Designing a minibinder against phosphoglycerate mutase

This site on a Bacteroidota/Chlorobiota phosphoglycerate mutase posed a problem of mixed chemistry: a binder had to cover aromatic and aliphatic side chains while accommodating the polar and charged groups among them.

Target sequence: MIFISAVHNYAQPKIYLVRHSEKIEDWQKDLTDFQPLNKKGIETSQRLAKYFYKINLSAIYSSPVTRTLQTVYNVSKDKKLKIEIAEACNDTSLLDSFINSLNKKFKKNESVLIVSHSNIIPYFLIKLGLKKEKFDEMKFTKSNNWLVTDYYGEIFIIEQNKNPQKIYKEKF

Starting 63-residue binder: MEKELEKELDEEDLEMIEQIVDAVEEYFQKKFGGRLSPEDKKEERENILIVFVYRRRRERRRR

Folding the sequences together gives this model.
Amino acid sequence: MIFISAVHNYAQPKIYLVRHSEKIEDWQKDLTDFQPLNKKGIETSQRLAKYFYKINLSAIYSSPVTRTLQTVYNVSKDKKLKIEIAEACNDTSLLDSFINSLNKKFKKNESVLIVSHSNIIPYFLIKLGLKKEKFDEMKFTKSNNWLVTDYYGEIFIIEQNKNPQKIYKEKF
Amino acid sequence: MEKELEKELDEEDLEMIEQIVDAVEEYFQKKFGGRLSPEDKKEERENILIVFVYRRRRERRRR
């Protein structure tokens, strides 16, 4: 089934997309889902909360691991929003269905925060309309033929309702 | 919030959660010479709990 007509008819929310903050090194491989942020990562997460002080959010989405939950914890507390689990934040095969669900659920004047991973974010951005000629601007690198974002403290903003669509990043 | 989430877990899960919390605390003591504050430890425990509840809900859907 093709969703071309659905894309033309939906109001598309503004998306804030961020990588989890700095994590502990030398963590147990069998407990990877529970790998916590380090002290610098906790500070980065506090800065993320400050970034959103005057920005309204309708939802917060996270992959089901502690480091992404930890990254948006203070935003969740400040906004009184539950963190919703979205497996697409850690699985590129689920990105199309997740983005479609966001565009069905939220209006064009609403904003959502999504915390995800270094190896997922480039593909999130591509699915949201990032063009090849903009990849250098995003400073993607490669790991085993995958595009990655291997840095912290930057947030991607996708204004889906602009013509043309606007995708950029800010430091926080 | 913790009380509601804990109702979805058995004692074995709760023991594992405490072991993971202890492992995080031990790591901070070894690497940084300090303990997590009570507030940070509570936050970490809550997030670990959320992951366990998600896993159990996912398992129930697959059965």

All structures and outcomes here were computed, and none was tested experimentally.

Initially, binder helix 2 lay against target Ile24, Trp27, Pro36 and Lys39. Helix 3 covered target Phe34, Val65, Thr66 and Leu69 and formed salt bridges to target Asp33 and Glu87. Each binder mutant was made from, and compared with, the best design so far, the incumbent. Only improvements were carried forward.

Under Glu44Asp + Arg55Lys, both in helix 3, predicted affinity fell. Binder Glu44 had grazed the target, while Arg55 had paired with target Asp33 and rested on Phe34. Both charges were conserved, yet the mutant could not be placed reliably, leaving its contacts unknown.

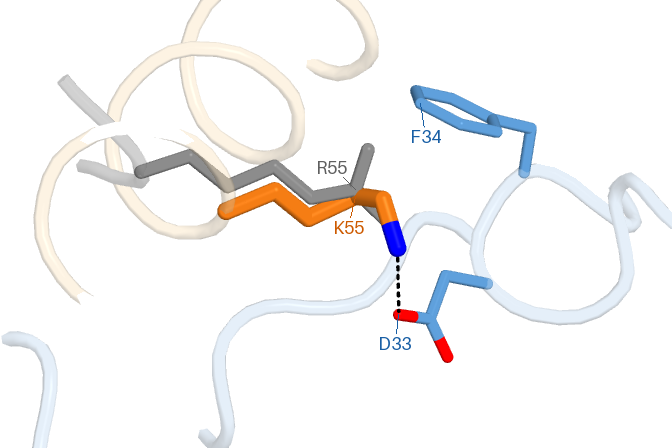
Arg55Lys beside target Asp33 and Phe34, with the old side chain gray, the new one orange and target residues blue. Only one of the repeated predictions is pictured each time, with dashes for its possible hydrogen bonds; the text counts only contacts that most of the models share.

For Glu44Tyr + Glu46Arg + Ile50Met, the computed call was worse. Along helix 3, Tyr44 gained packing against target Pro36 and Gln70, and Met50 kept the contact with target Leu69. Arg46 lost the glutamate's hydrogen bond to target Tyr73, a possible cost that was not isolated.

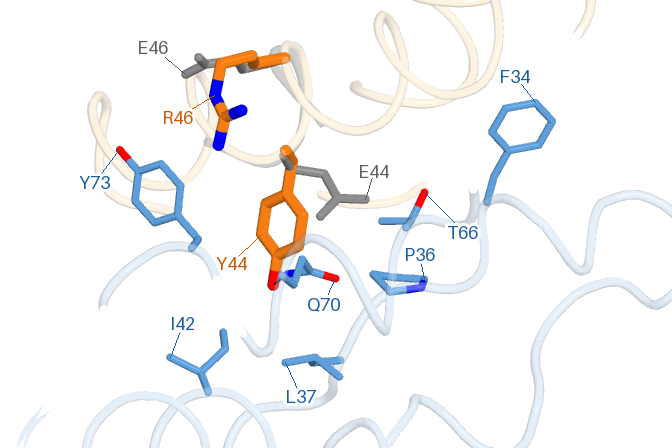
Glu44Tyr + Glu46Arg near target Pro36, Gln70 and Tyr73.

Checked in silico, Ile48Val looked like a large downgrade. Ile48, in helix 3, had leaned on target Phe34, and the mutant had no dependable binding position. Valine is only one carbon smaller, so reach toward that ring probably mattered.

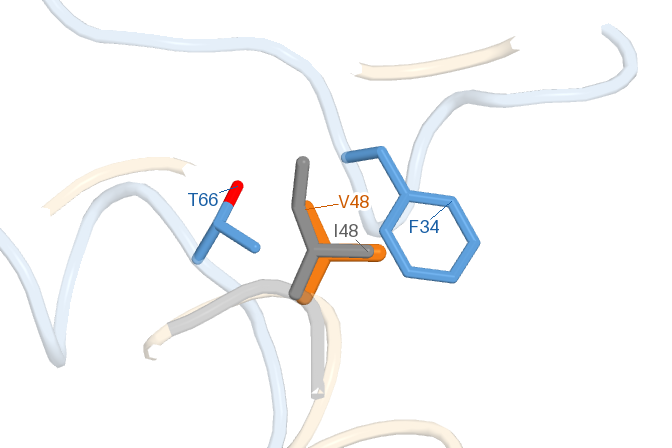
Ile48Val, overlaid on the earlier design's pose, with target Phe34 and Thr66.

Val24Met + Lys31His + Arg58Tyr appeared highly detrimental to predicted binding. Binder Val24 had fitted against target Trp27 and Pro36, while binder Lys31 and Arg58 had paired with target Asp26 and Glu87, respectively. No trustworthy complex emerged; crowding by methionine or loss of the positive charges could have contributed.

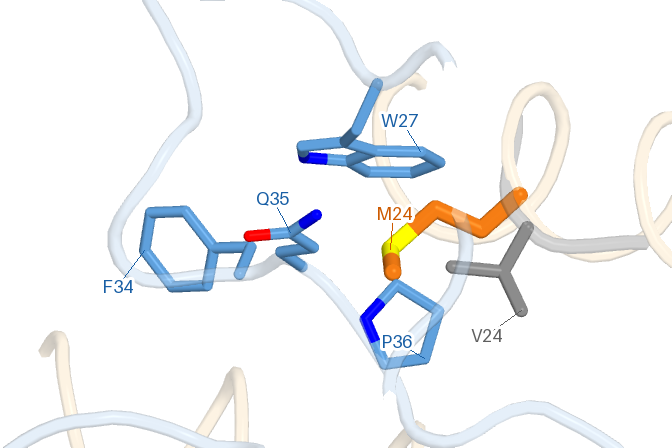
Val24Met, overlaid on the earlier design's pose, with target Trp27, Phe34 and Pro36.

Under Glu44Asp alone, modelled affinity moved downward. Glutamate had only brushed target Phe34, Pro36, Thr66 and Gln70, and aspartate left the binder's placement uncertain. The shorter side chain may have held its charge less comfortably there, or weakened the helix.

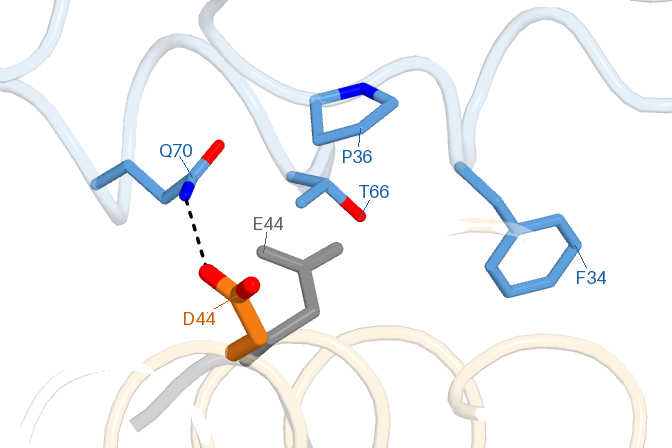
Glu44Asp with target Phe34, Pro36, Thr66 and Gln70.

The prediction for Phe28Leu + Glu46Arg + Phe52Met was essentially no difference. Binder Leu28 lost contact with target Asn38 and Lys39, Arg46 disengaged from target Tyr73, and Met52 still met target Phe34. A new salt bridge from binder Glu39 to target Lys77 may have offset the one lost between binder Arg55 and target Asp33.

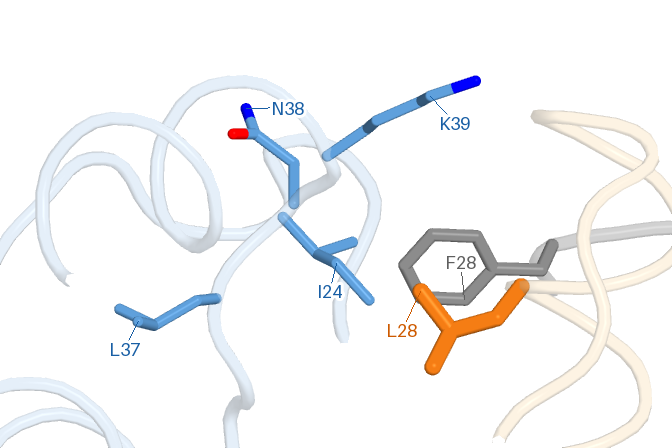
Phe28Leu with target Ile24, Asn38 and Lys39.

In silico, Glu44Val looked like an upgrade, and it became the incumbent. Valine replaced glutamate's glancing contacts with packing against target Gln70. Binder Asn47 also reached that glutamine, and binder Ile20 reached target Trp27. Given the aspartate result and the confounded tyrosine one, a compact, uncharged side chain seemed to suit this spot.

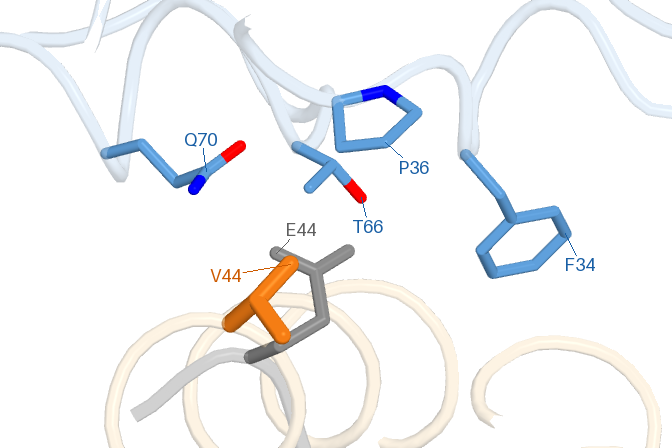
Glu44Val with target Phe34, Pro36, Thr66 and Gln70.

Phe28Ile appeared severely detrimental to computed binding. In helix 2, Phe28 had lain against target Ile24, Asn38 and Lys39; with isoleucine, no reliable arrangement was found. Since leucine had been tolerated alongside other mutations, branching close to the helical backbone may have mattered more than losing the ring.

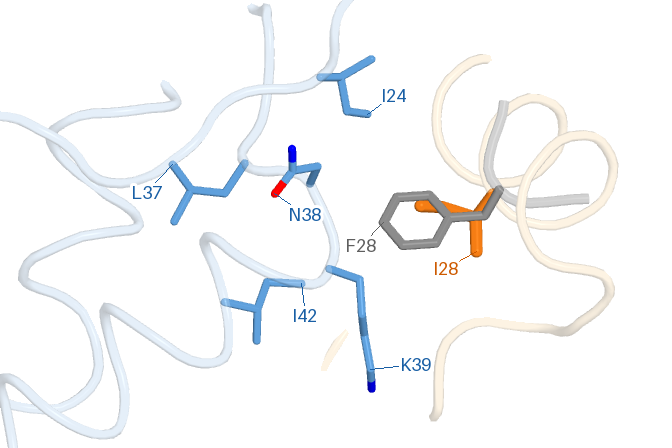
Phe28Ile with target Ile24, Asn38, Lys39 and Ile42.

Under Asn47Ile, predicted affinity rose sharply, giving a new incumbent. In helix 3, asparagine had touched target Leu69 and Gln70; isoleucine kept both and added target Thr66 and Tyr73. A hydrocarbon probably covered this patch better while avoiding the cost of stripping water from an amide.

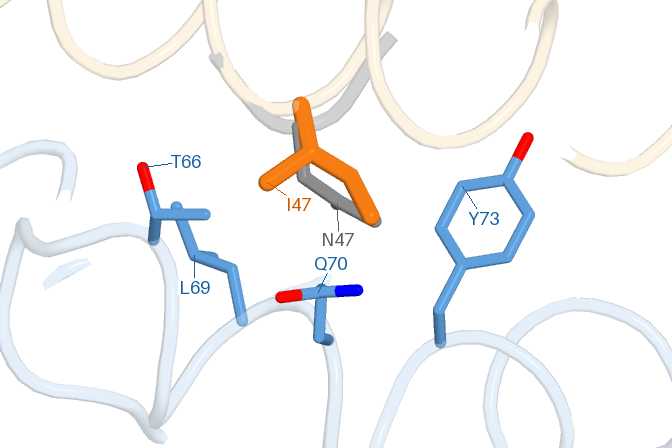
Asn47Ile with target Thr66, Leu69, Gln70 and Tyr73.

For Ile47Met + Val51Ala + Arg55His, the modelled verdict was worse. Binder Met47 kept the same partners, but Ala51 no longer reached target Asp33, Pro64 or Thr66, and His55 lost the salt bridge to target Asp33. Hydrogen bonds to target Tyr73 and Glu87 also disappeared. Thinner packing and lost polar contacts were both plausible causes.

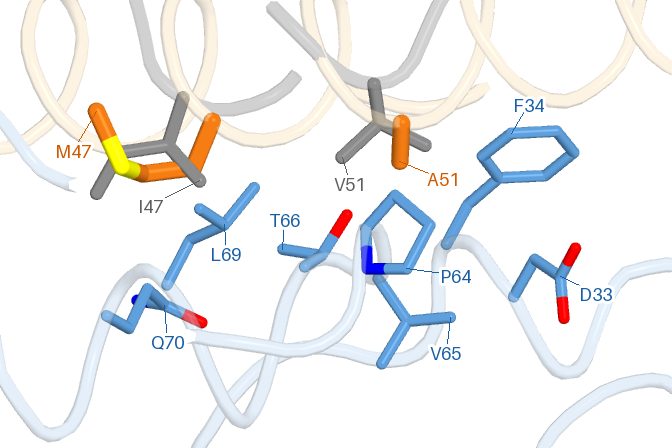
Ile47Met + Val51Ala with target Phe34, Pro64, Val65, Thr66 and Leu69.

Checked computationally, Ala23Leu + Asp40Leu + Val51Ile looked like an upgrade, and all were kept. Binder Leu23 met target Gln28 where alanine had met Trp27, and Leu40 reached target Ile42 where aspartate had made no lasting contact. Binder Ile51 traded target Asp33 for Leu69, and salt bridges formed to target Asp26 and Lys77. Broader nonpolar coverage probably helped, though no single mutation could be credited.

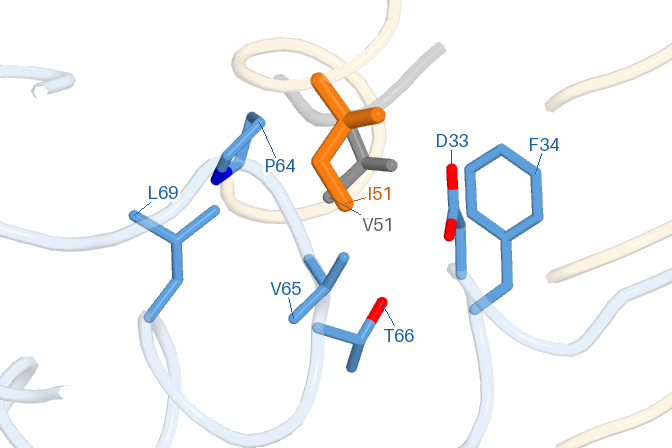
Val51Ile with target Phe34, Pro64, Val65, Thr66 and Leu69.

Tyr27Ala + Phe32His appeared beneficial to predicted binding and joined the incumbent. In helix 2, Ala27 gave up tyrosine's hydrogen bond to target Asp26 but still touched target Ile24 and Trp27. Binder His32 stayed against target Lys39 and hydrogen-bonded to its backbone, which a phenylalanine side chain cannot do. That bond may have contributed. Meanwhile, binder Lys30 replaced Lys31 as the partner of target Asp26.

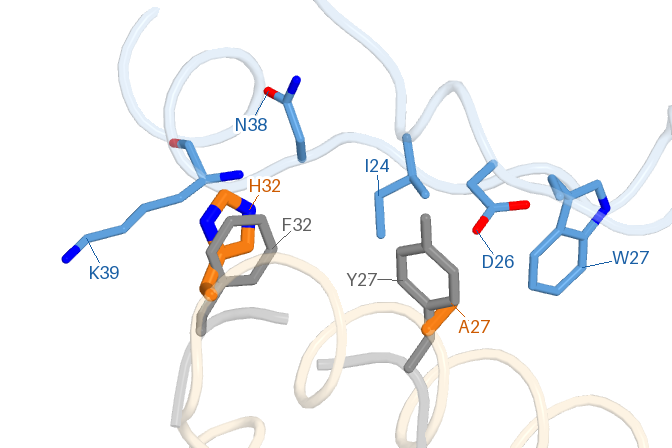
Tyr27Ala + Phe32His with target Ile24, Asp26, Trp27 and Lys39.

Under Leu23Thr + Phe28Lys + Leu40Met, expected affinity dropped. Binder Thr23 exchanged target Gln28 for Leu31, and Met40 stayed on target Ile42. Binder Lys28 left the phenylalanine's partners for target Pro36 and the Leu37 backbone. The salt bridge to target Asp26 and backbone bond to Lys39 vanished, suggesting that helix 2 sat less well.

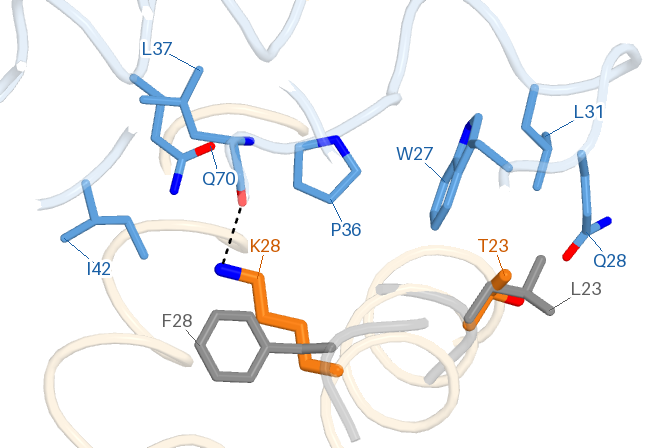
Leu23Thr + Phe28Lys with target Trp27, Leu31, Pro36 and Leu37.

For Glu8Gln + Ile20Leu + Val24Ala, the computed call was about even. Position 8, in binder helix 1, remained outside the interface. Binder Leu20 added target Leu31 to its Phe34 contact, while Ala24 kept target Pro36 but lost Trp27, so the packing changes may have cancelled.

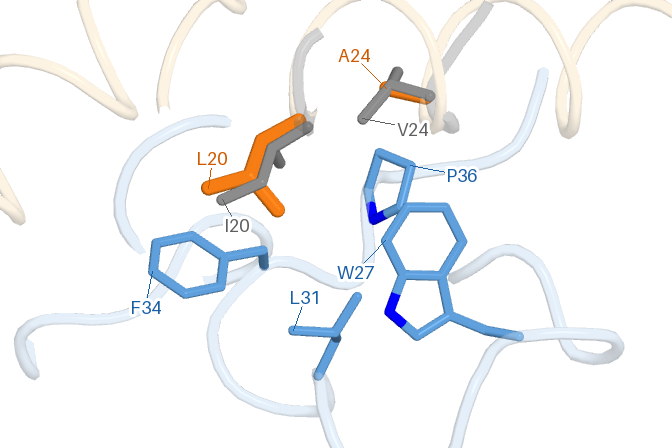
Ile20Leu + Val24Ala with target Trp27, Leu31, Phe34 and Pro36.

In silico, Lys31Glu looked like a wash. This helix 2 lysine no longer had a stable partner, whereas glutamate touched target Ile24 and hydrogen-bonded to target Asn38. The contacts did not explain the lack of gain.

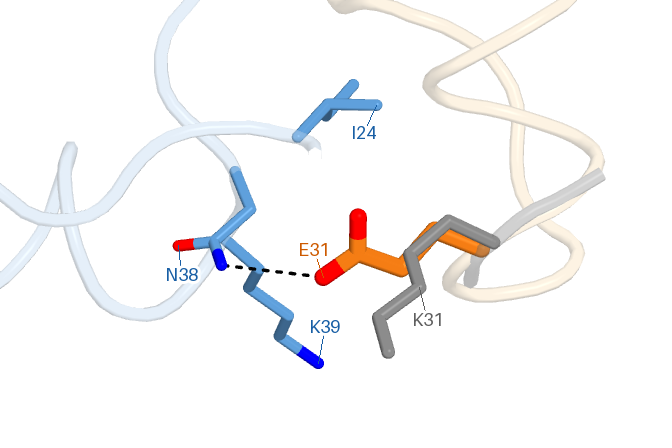
Lys31Glu with target Ile24, Asn38 and Lys39.

Glu43Leu + Ile51Thr + Arg58His appeared strongly detrimental to modelled binding. Binder Leu43 remained against target Tyr73. Binder Thr51 hydrogen-bonded to target Thr66 but lost Pro64 and Leu69. Binder His58 surrendered the salt bridge with target Glu87 to binder Arg61, while binder Tyr54 and Arg55 lost their polar links. The new bonds apparently could not repay the combined losses.

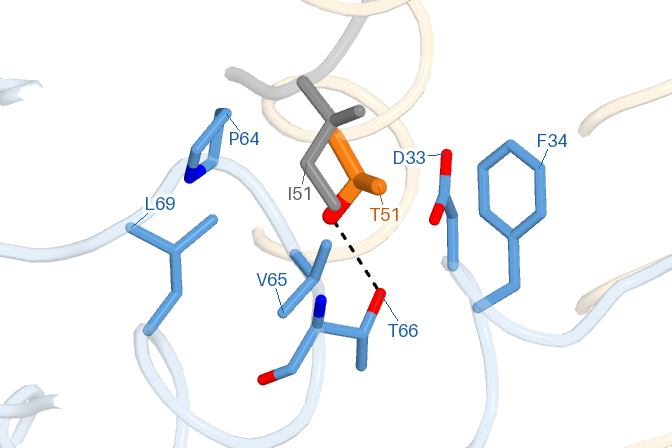
Ile51Thr with target Phe34, Pro64, Val65, Thr66 and Leu69.

The best design carried Ala23Leu + Tyr27Ala + Phe32His + Asp40Leu + Glu44Val + Asn47Ile + Val51Ile. It was predicted to bind far better than the start, with a confidently modelled interface.

Final sequence: MEKELEKELDEEDLEMIEQIVDLVEEAFQKKHGGRLSPELKKEVREIILIIFVYRRRRERRRR

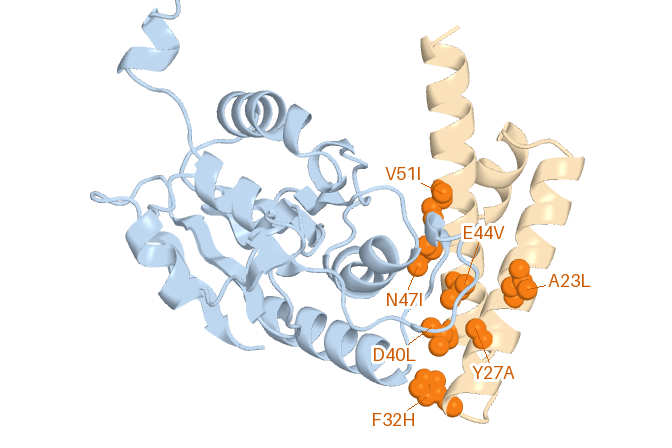
The final complex, with the target pale blue, the binder pale orange and side chains differing from the start as orange spheres.

Overall, the predictions favored a nonpolar center on binder helix 3: Ile47 against target Leu69 and Tyr73, Ile48 against target Phe34, and a compact, uncharged Val44. Each was supported by a single mutation. Combined mutants suggested a large aliphatic residue at binder position 51, with Arg55 facing target Asp33, and Tyr54 and Arg58 facing target Glu87. On helix 2, they favored keeping Phe28 and pairing a small Ala27 with a hydrogen-bonding His32; leucines at binder positions 23 and 40 were supported only as part of a group.

The clearest binder changes to avoid were aspartate at 44, valine at 48 and isoleucine at 28. Less certainly, the predictions disfavored small or polar residues at 51 and replacing the arginines that faced the target's acids.